A leucine on a loop of ribonuclease H from Alphaproteobacteria lay at the heart of the site studied here, with the light chain of an antibody Fv gathered around it. Ribonuclease H cleaves the RNA strand of RNA–DNA hybrids. Nothing here was measured: every structure and every effect on binding is a prediction.

Target sequence: MGIKIYTDGSCLGNPGPGGWAAIIILNSVKKELSGGEKNTTNNRMELTAAIKSLEYFKKLKEQKNINETIKVYTDSNYVKDGISSWIYKWEKNNWKTSDKKNVKNIDLWKKLKELTKIYTVEWFWVKGHSNNPMNELADKLAKQATPI

Starting Fv: VH: EVQLQESGPSLVKPSQTLSLTCSVTGDSITNGFSSWIRKFPGNKLEYMGYIDPDGDTYYHPSLKSRISITRDTSKNQHYLQLSSVTTEDTATYYCANDFTRYWGEGTLVTVSA VL: DIVLTQSPATLSVTPGDSVSLSCRASQSISDKLHWYQQKSHESPRLLIKYAEISLSGIPSRFSGSGSGTDFTLSINSVETEDFGMYFCQQANEKPLTFGGGTKLEIK

This is the structural model for those sequences.
């Protein structure tokens, strides 16, 4: 009865053109979201997929009272480890790495963090190139959306 | 719909600068990567570099001391300059847009004394 | 630099035959491999992106497969307009590189 989201992102050249996708399973109905950017990175597309999927619920006026746990599946260790662990250290360290450099993609990390305050989100890692059909679909949609 | 056309000299002398223009219609050059690729005799293709939507450039490391890719967004054109050419720069030169999605017709440039 | 090796260098076939063109990468490029067709006196045309995703307007007889280091372009029932050069290109990392090409010609 929960809400499941499968996300993926891809980028050519890196930096270069890229795409993102999310598959949302809500009340047994599948919703597909995707988009592309002509100048981006792999990690930015992975973050964007997660952000856009959670923003989908903000745009649904009829869904404003989502109390169910949202389960997000990603094959990106960057996204999973970042939102589950690294972000707490980054916030305490004023968004700097241990090498005193700015954390990359701060803009997207802040957006994602704010969305996880609105919804109860559980993050699951899915091995890339596994037999997970929804992850494979998200991967295909992200690549189709890549503007090339 | 999207169309690209290279223009410039077909013959260049060694040590001179090769200058080519890519004229683009059907889309703005600021909407994607504007690229230059060349095809040597024998069908070898080399990706020379690009100018991205923000105006930042990338150049193949073997060319970076001699290559310049620029653009004029008001004319919807992008440009290749390759300095200090030798006969080994003889090739068909292509411009491309949206990375490598759309290609021009190509122009043969011969470098000969 | 990532080297792409295409084989065979030349394929001689009769229209109606089905063929497979190979592209092998010197290291893994995931699925960030593109296929281009270049007919005589024409510019290259992008057929397949991301190893297996056909561009709009590409005939269904063209299909791509593979990931990692081994990639294949398949043409089911070759037509007379299919003869020409086929190139693979990787976009996993810079410098972006092309294969040496396969010439598809009439027997």
């Amino acid at each position: 009865m929960g809400i499941k989201i499968y996300t993926d992102g891809s980028c050519l050249g890196n930096p270069g053109p890229g795409g993102w996708a999310a598959i949302i399973i809500l009340n047994s109905v599948k919703k597909e979201l995707s988009g592309g950017e002509k100048n981006t990175t792999n990690n930015r597309m992975e973050l964007t997929a997660a952000i856009k999927s959670l923003e989908y619920f903000k745009k649904l006026k009829e869904q404003k009272n989502i109390n169910e746990t949202i389960k997000v599946y990603t094959d990106s260790n960057y996204v999973k480890d970042g939102i589950s662990s690294w972000i707490y250290k980054w916030e305490k360290n004023n968004w700097k790495t241990s090498d005193k450099k700015n954390v990359k993609n701060i803009d997207l990390w802040k957006k994602l963090k704010e969305l996880t305050k609105i919804y109860t989100v559980e993050w699951f890692w899915v091995k890339g190139h596994s037999n997970n059909p929804m992850n494979e679909l998200a991967d295909k949609l992200a690549k189709q959306a890549t503007p090339i | 719909e999207v169309q690209l056309q290279e223009s410039g000299p077909s013959l260049v002398k060694p040590s001179q600068t090769l200058s080519l223009t890519c004229s683009v219609t059907g889309d703005s050059i600021t909407n994607g990567f504007s690229s230059w690729i060349r095809k040597f005799p024998g069908n070898k293709l080399e990706y020379m570099g690009y100018i991205d939507p923000d105006g930042d450039t990338y150049y193949h490391p073997s060319l970076k001391s001699r290559i310049s890719i620029t653009r004029d967004t008001s004319k919807n054109q992008h440009y290749l300059q390759l300095s200090s050419v030798t006969t080994e720069d003889t090739a068909t030169y292509y411009c491309a847009n949206d990375f490598t999605r759309y290609w021009g017709e190509g122009t043969l440039v011969t470098v000969s004394a | 630099d990532i080297v792409l090796t295409q084989s065979p260098a030349t394929l001689s076939v009769t229209p109606g035959d089905s063929v497979s063109l190979s592209c092998r990468a010197s290291q893994s490029i995931s699925d960030k491999l593109h296929w281009y067709q270049q007919k005589s006196h024409e510019s290259p045309r992008l057929l397949i992106k991301y190893a297996e995703i056909s561009l709009s307007g590409i005939p269904s007889r063209f299909s791509g497969s593979g990931s990692g280091t081994d990639f294949t372009l398949s043409i089911n029932s070759v037509e007379t307009e299919d003869f020409g050069m086929y190139f693979c290109q990787q976009a996993n990392e810079k410098p972006l590189t092309f294969g040496g090409g396969t010439k598809l010609e009439i027997k």

Binder residues carry the prefix H: for the heavy chain or L: for the light chain, and target residues have no prefix. Numbering runs sequentially along each chain and follows no antibody scheme.

In the starting model that leucine, L12, was surrounded by L:K32, L:H34, L:Y50 and L:A91. The light chain also reached the helix bearing K143 and Q144, and both chains met the target's last residue, I148. The heavy chain covered G16, P17, K38 and N39. Each mutant was built on, and compared with, the best design up to that point, called the baseline.

The H:D54->S/H:D98->N mutant boosted predicted affinity for the target. In CDR-H2, H:D54 had formed a hydrogen bond with N39, which the serine only brushed. In CDR-H3, H:D98 had formed a salt bridge with K38, whereas the asparagine merely grazed I148. Losing these contacts does not explain a gain. One possibility is that the aspartates paid more for shedding water at the interface than they recovered by pairing. Both substitutions were carried into the new baseline.

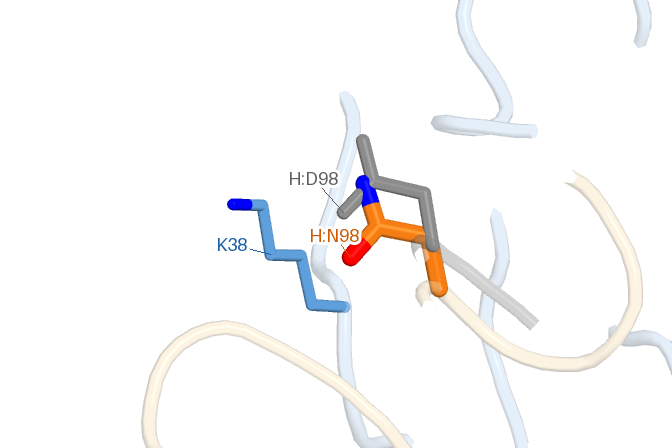
H:D98->N beside target K38, with the old side chain in gray, the new one in orange and the target residue in blue. The close-ups each come from a single predicted structure, whose polar contacts are dashed; a bond that most other predictions lack is treated as absent in the text.

In silico, the affinity of the H:D27->T/L:Y50->H mutant declined relative to the baseline. L:Y50, in CDR-L2, had rested against S10, L12, K143 and T146 while hydrogen bonding to S10 and T146. The shorter histidine stayed against L12, K143 and T146 but made neither bond. In CDR-H1, the threonine gave up a faint contact with K38. Elsewhere, H:N31 and H:D52 gained hydrogen bonds to K38 and N39 respectively, and L:L46 came away from I148. The loss of tyrosine's reach and hydroxyl was a plausible cause, though this pair alone could not establish it. Neither substitution was kept.

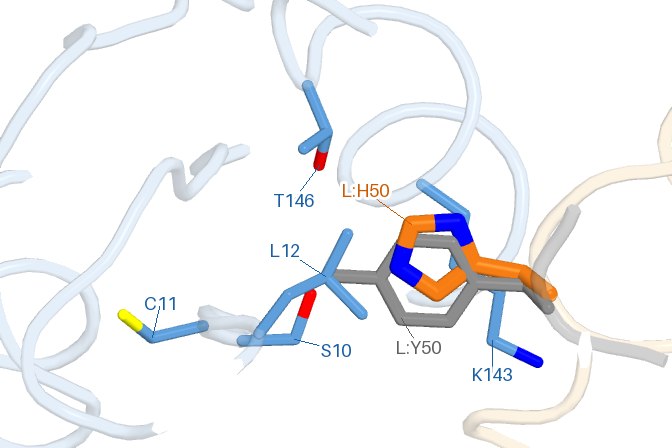
L:Y50->H with target S10, C11, L12, K143 and T146.

A lone CDR-L1 substitution in the binder, L:K32->M, greatly weakened predicted binding. The lysine had lain along L12 and hydrogen bonded to N42 and the backbone of C11. With methionine, the Fv could not be placed reliably on the target, so there were no new contacts to read. Methionine resembles the nonpolar stem of lysine but lacks its charged, hydrogen-donating tip, which suggests that the tip helped anchor the loop. The baseline retained its lysine.

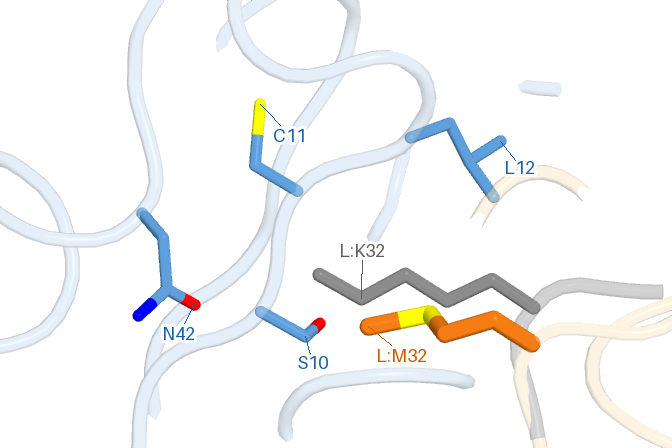
L:K32->M with target S10, C11, L12 and N42.

A change was made to CDR-L2, L:I53->L/L:L55->F, and predicted binding stayed about the same. Leucine at L:53 preserved the contacts with K143 and Q144 and added K140. Phenylalanine at L:55 settled against I148, which the old leucine had scarcely reached. H:D52 gained a hydrogen bond to N39, while framework residue L:L46 lost its contact with I148. The ring may simply have replaced one nonpolar neighbour of I148 with another, and the mutant was set aside.

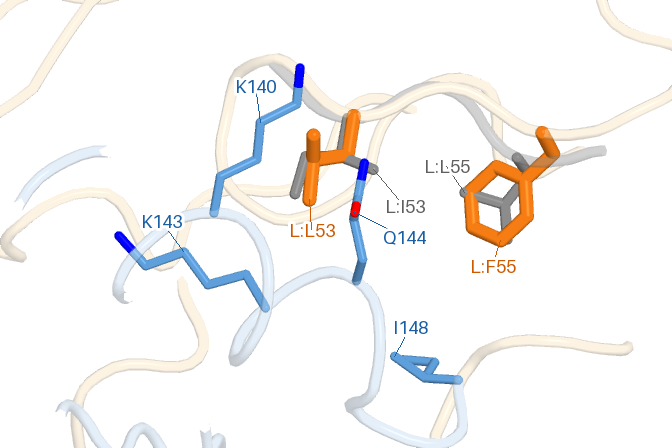
L:I53->L/L:L55->F with target K140, K143, Q144 and I148.

After H:F99->R/L:S30->A/L:K49->R, the binder was expected to bind far more loosely. No dependable model of the complex emerged. In the baseline, H:F99 of CDR-H3 had nestled among L12, P17 and I148, a nonpolar setting that would probably suit a charged arginine poorly. Framework residue L:K49 had leaned on I148 and bonded to the backbone of T146 and I148, while L:S30 of CDR-L1 had only skimmed H129. The damage could not be assigned to any single substitution, and all were dropped.

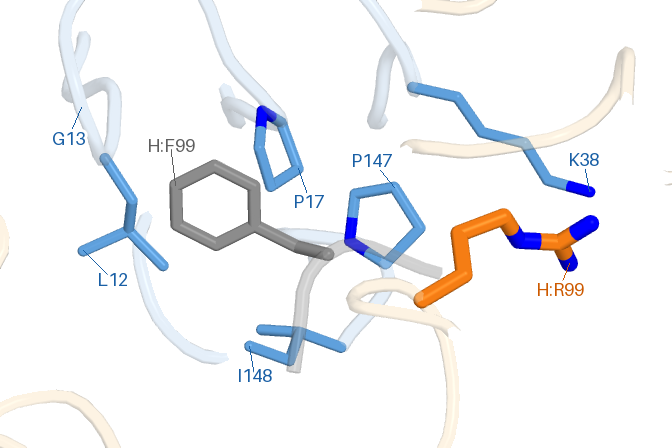
H:F99->R, overlaid on the earlier design's pose, with target L12, G13, P17, K38, P147 and I148.

The H:D27->T/L:S30->G mutant left predicted affinity essentially unchanged. The old residues had made only glancing contact, H:D27 with K38 and L:S30 with H129, and their replacements made no lasting contact at all. Both positions therefore looked tolerant in this baseline, which stayed in place. Because H:D27->T did no evident harm here, L:Y50->H became the likelier cause of the decline when those substitutions were paired.

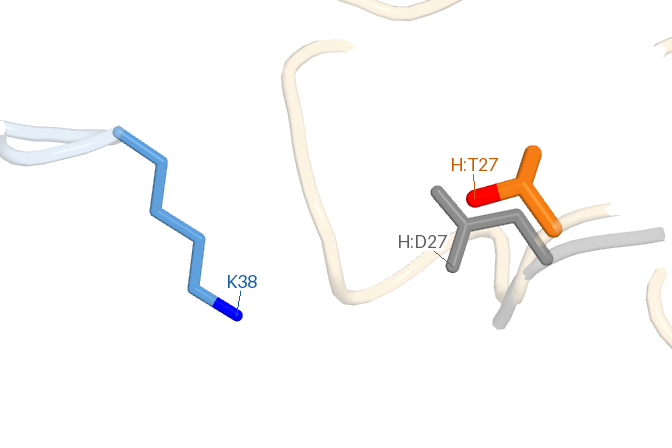
H:D27->T beside target K38.

The computed affinity of the H:S54->I/L:S30->Q/L:K32->Y mutant fell far below that of the baseline. Its position on the target was too uncertain to interpret. The serines had been marginal, H:S54 near N39 and L:S30 near H129, whereas L:K32 had engaged C11, L12 and N42. A bulky, neutral tyrosine is a poor mimic of a slender, charged lysine. That reading agreed with the methionine result, although the other substitutions could have contributed. None was carried forward.

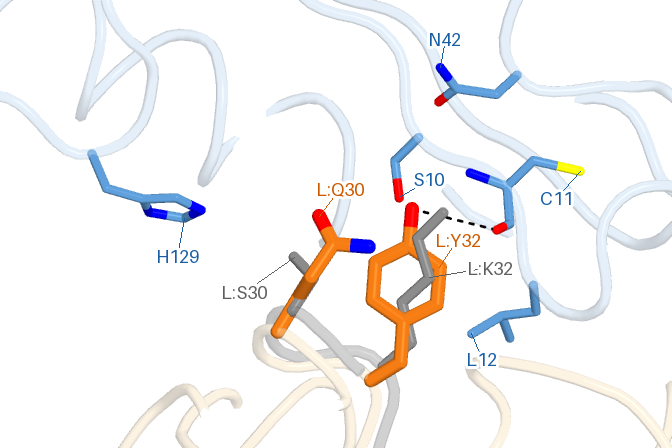
L:K32->Y/L:S30->Q with target S10, C11, L12, N42 and H129.

A set spanning both binder chains, H:F99->Y/L:K32->E/L:I53->F, sharply weakened modelled binding. Again there was no trustworthy arrangement of the complex. Glutamate reversed the charge at L:32 and could not donate a hydrogen bond to the C11 backbone as lysine had. The other substitutions added a hydroxyl to the ring that had faced L12, P17 and I148, and enlarged the side chain beside K143 and Q144. Their separate effects remained unknown, but losing the lysine was a reasonable suspect. The baseline stood.

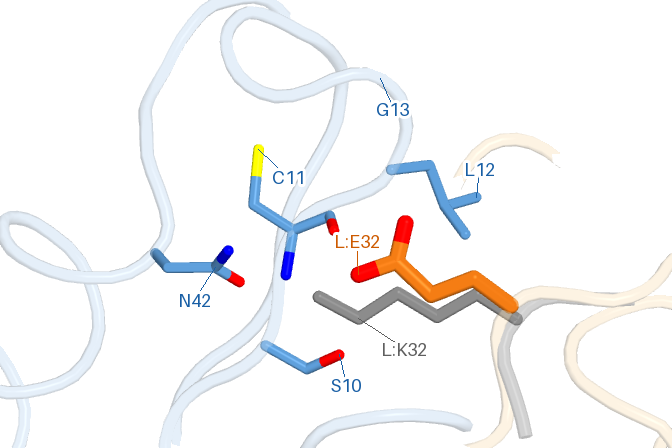
L:K32->E, overlaid on the earlier design's pose, with target S10, C11, L12, G13 and N42.

A single change was made to CDR-L3, L:K94->Y, and the predicted outcome was a large improvement in binding. This lysine had offered a hydrogen bond to the backbone of G13. Tyrosine instead lay against G13 and P15 and bonded to the backbone of P15, while L:K49 lost its packing against I148. Glycine leaves the main chain exposed and proline presents a nonpolar ring, so this stretch plausibly suited a flat aromatic side chain with a polar tip. As the only substitution, L:K94->Y earned the credit, and it joined the baseline.

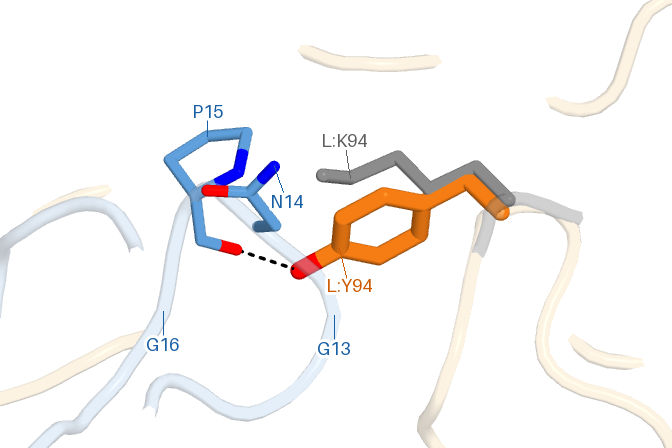
L:K94->Y with target G13, N14, P15 and G16.

After H:D52->N/H:S54->N/L:S30->D, the binder was predicted to bind more tightly. Both CDR-H2 positions remained in only light contact with N39, but the aspartate at L:30 formed a hydrogen bond with H129, which serine had hardly met. Elsewhere, H:N98 moved against K38, while the hydrogen bonds from L:K32 to N42 and from L:K49 to the I148 backbone disappeared. A carboxylate is a natural partner for histidine, yet removing the charge at H:52 might also have helped. The whole set entered the baseline.

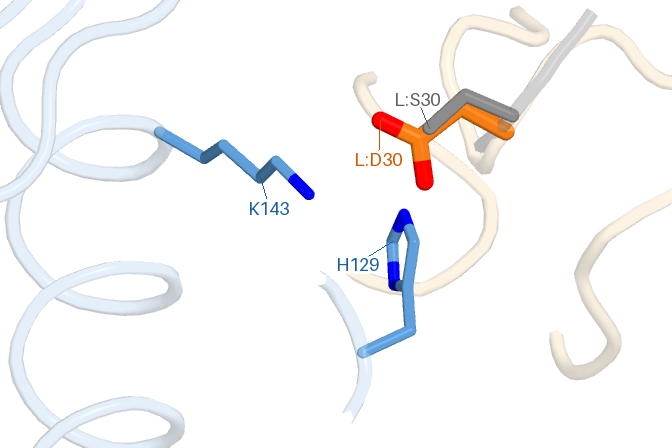
L:S30->D with target H129 and K143.

The H:F33->P substitution compromised predicted affinity. In CDR-H1, the phenylalanine had spread across P15, G16 and N39, whereas proline made only slight contact with K38 and N39. New packing of H:F99 against G13 and of L:L46 against I148 did not make up the difference. Proline was probably too small to cover the same surface, and it may also have constrained the binder's backbone. H:F33 was retained.

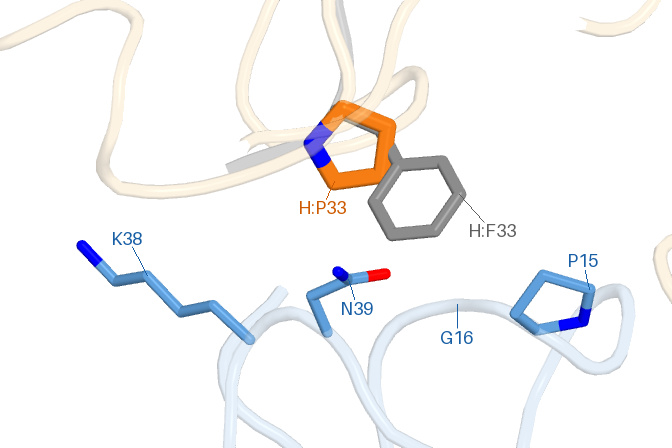
H:F33->P with target P15, G16, K38 and N39.

In silico, the affinity of the H:R101->Y mutant was on par with the baseline. Arginine and tyrosine both rested on I148 from this CDR-H3 position, and L:K49 regained its hydrogen bond to the I148 backbone. The position apparently accepted either large side chain without needing a positive charge. With no clear gain, the substitution was not adopted.

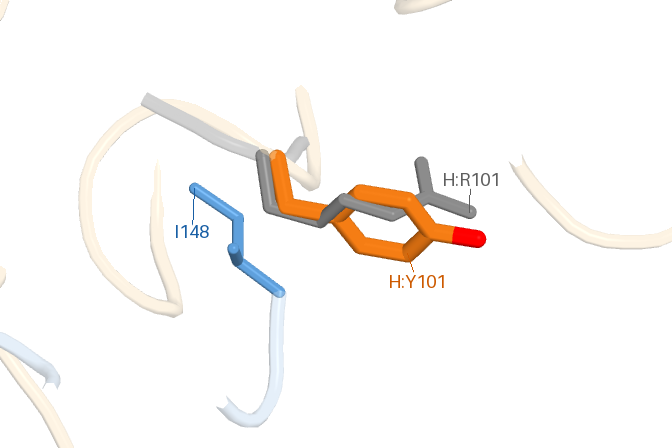
H:R101->Y beside target I148.

A CDR-L3 substitution in the binder, L:L96->F, weakened predicted binding. Phenylalanine pressed against G13, which leucine had only grazed, and L:K49 gained contact with Q144. However, L:Y94 no longer lay against P15. The larger ring may have disturbed the nearby tyrosine, showing why a new contact must be weighed against what its neighbours lose. The baseline kept L:L96.

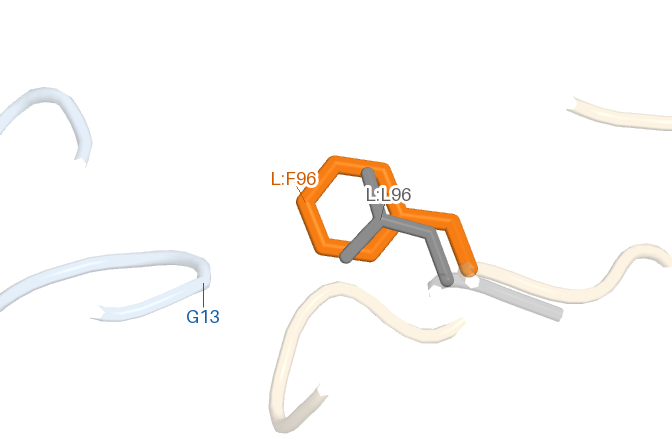
L:L96->F beside target G13.

The change H:N54->D/L:D30->S restored the starting residues at both positions, and made no appreciable difference to predicted binding. H:D54 recovered its hydrogen bond to N39, L:S30 gave up the bond to H129, and L:K49 gained one to the backbone of K143. These effects may have cancelled, or each may have been small. Either way, the result cautioned against crediting the earlier gain to L:D30 alone. The baseline was unchanged.

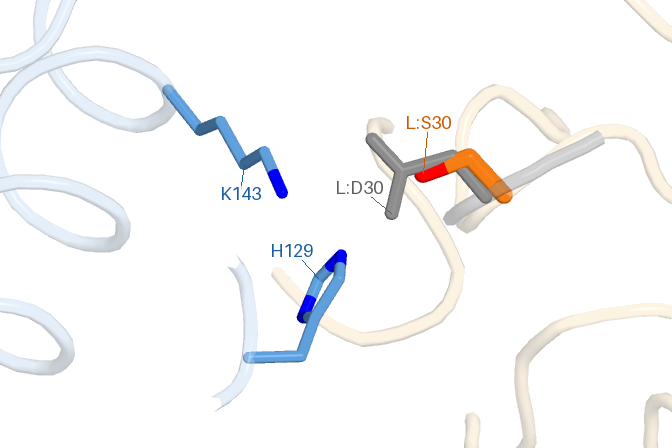
L:D30->S with target H129 and K143.

After H:F33->L/L:H34->Y/L:L55->Y, the binder was expected to bind more loosely. Leucine at H:33 still met G16 and N39 but no longer covered P15, and H:D27 lost a salt bridge it had by then formed with K38. Other contacts grew: L:Y34 in CDR-L1 reached I148 as well as L12, L:Y55 lay against I148 and bonded to its backbone, L:K49 also bonded to that backbone, and H:F99 met G13. Uncovering P15 would fit the proline result at H:33, but crowding by the new tyrosines could not be excluded. The mutant was discarded.

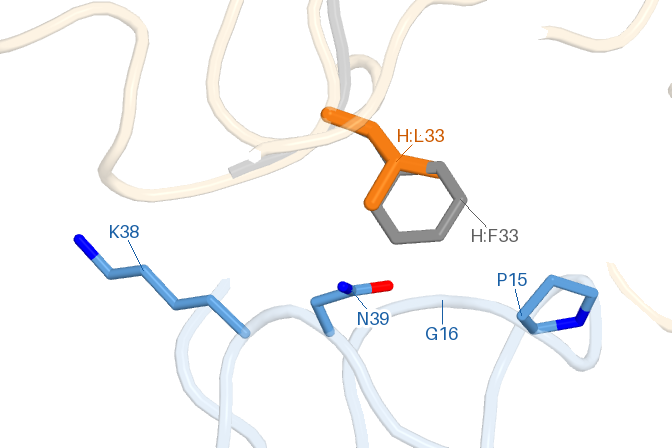
H:F33->L with target P15, G16, K38 and N39.

The L:A91->Y substitution reduced predicted affinity. Like alanine, the tyrosine at this CDR-L3 position touched L12 and formed a main-chain hydrogen bond with the backbone of G13. Around it, however, L:K32 and L:H34 came off L12, and L:Y94 came off P15. New contacts from H:F99 to G16 and from L:K49 to K143 and Q144 did not compensate. Alanine's small size probably let its neighbours close around the loop, and it was kept.

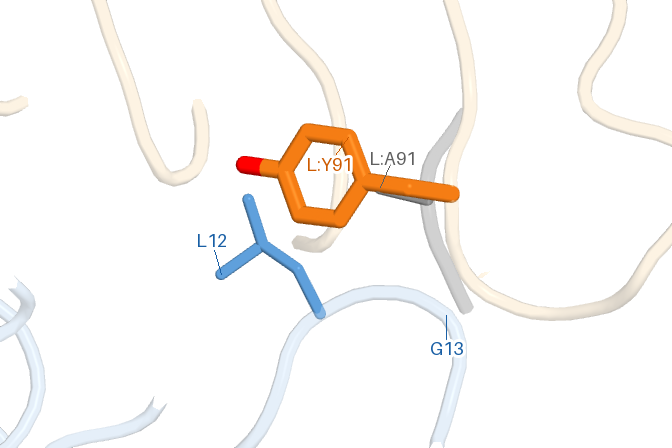
L:A91->Y with target L12 and G13.

The best design overall carried H:D52->N/H:D54->N/H:D98->N/L:S30->D/L:K94->Y relative to the start. It was predicted to bind far better than the starting Fv, and its interface was modelled with confidence.

Final Fv: VH: EVQLQESGPSLVKPSQTLSLTCSVTGDSITNGFSSWIRKFPGNKLEYMGYINPNGDTYYHPSLKSRISITRDTSKNQHYLQLSSVTTEDTATYYCANNFTRYWGEGTLVTVSA VL: DIVLTQSPATLSVTPGDSVSLSCRASQSIDDKLHWYQQKSHESPRLLIKYAEISLSGIPSRFSGSGSGTDFTLSINSVETEDFGMYFCQQANEYPLTFGGGTKLEIK

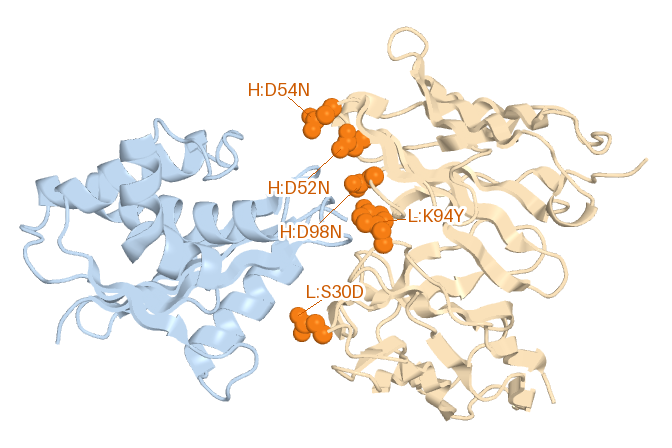
The whole final complex, with the target in pale blue, the binder in pale orange and the side chains that differ from the start as orange spheres.

Taken together, the predictions favored a binder that fitted closely around the target from C11 to P17. The clearest preferences were lysine at L:32 for the C11 backbone and L12, tyrosine at L:94 over G13 and P15, and phenylalanine at H:33 across P15, G16 and N39. Combined substitutions gave less direct support to tyrosine at L:50, bonding to S10 and T146, and to a nonpolar ring at H:99 among L12, P17 and I148. Neutral polar residues at H:52, H:54 and H:98 and aspartate at L:30 were favored only as parts of groups, while extra aromatic rings near I148 brought no clear benefit. The changes to avoid, by these predictions, were replacing L:K32, shrinking H:F33, and putting bulky rings at L:91 or L:96, where they cost neighbouring side chains their hold on the loop.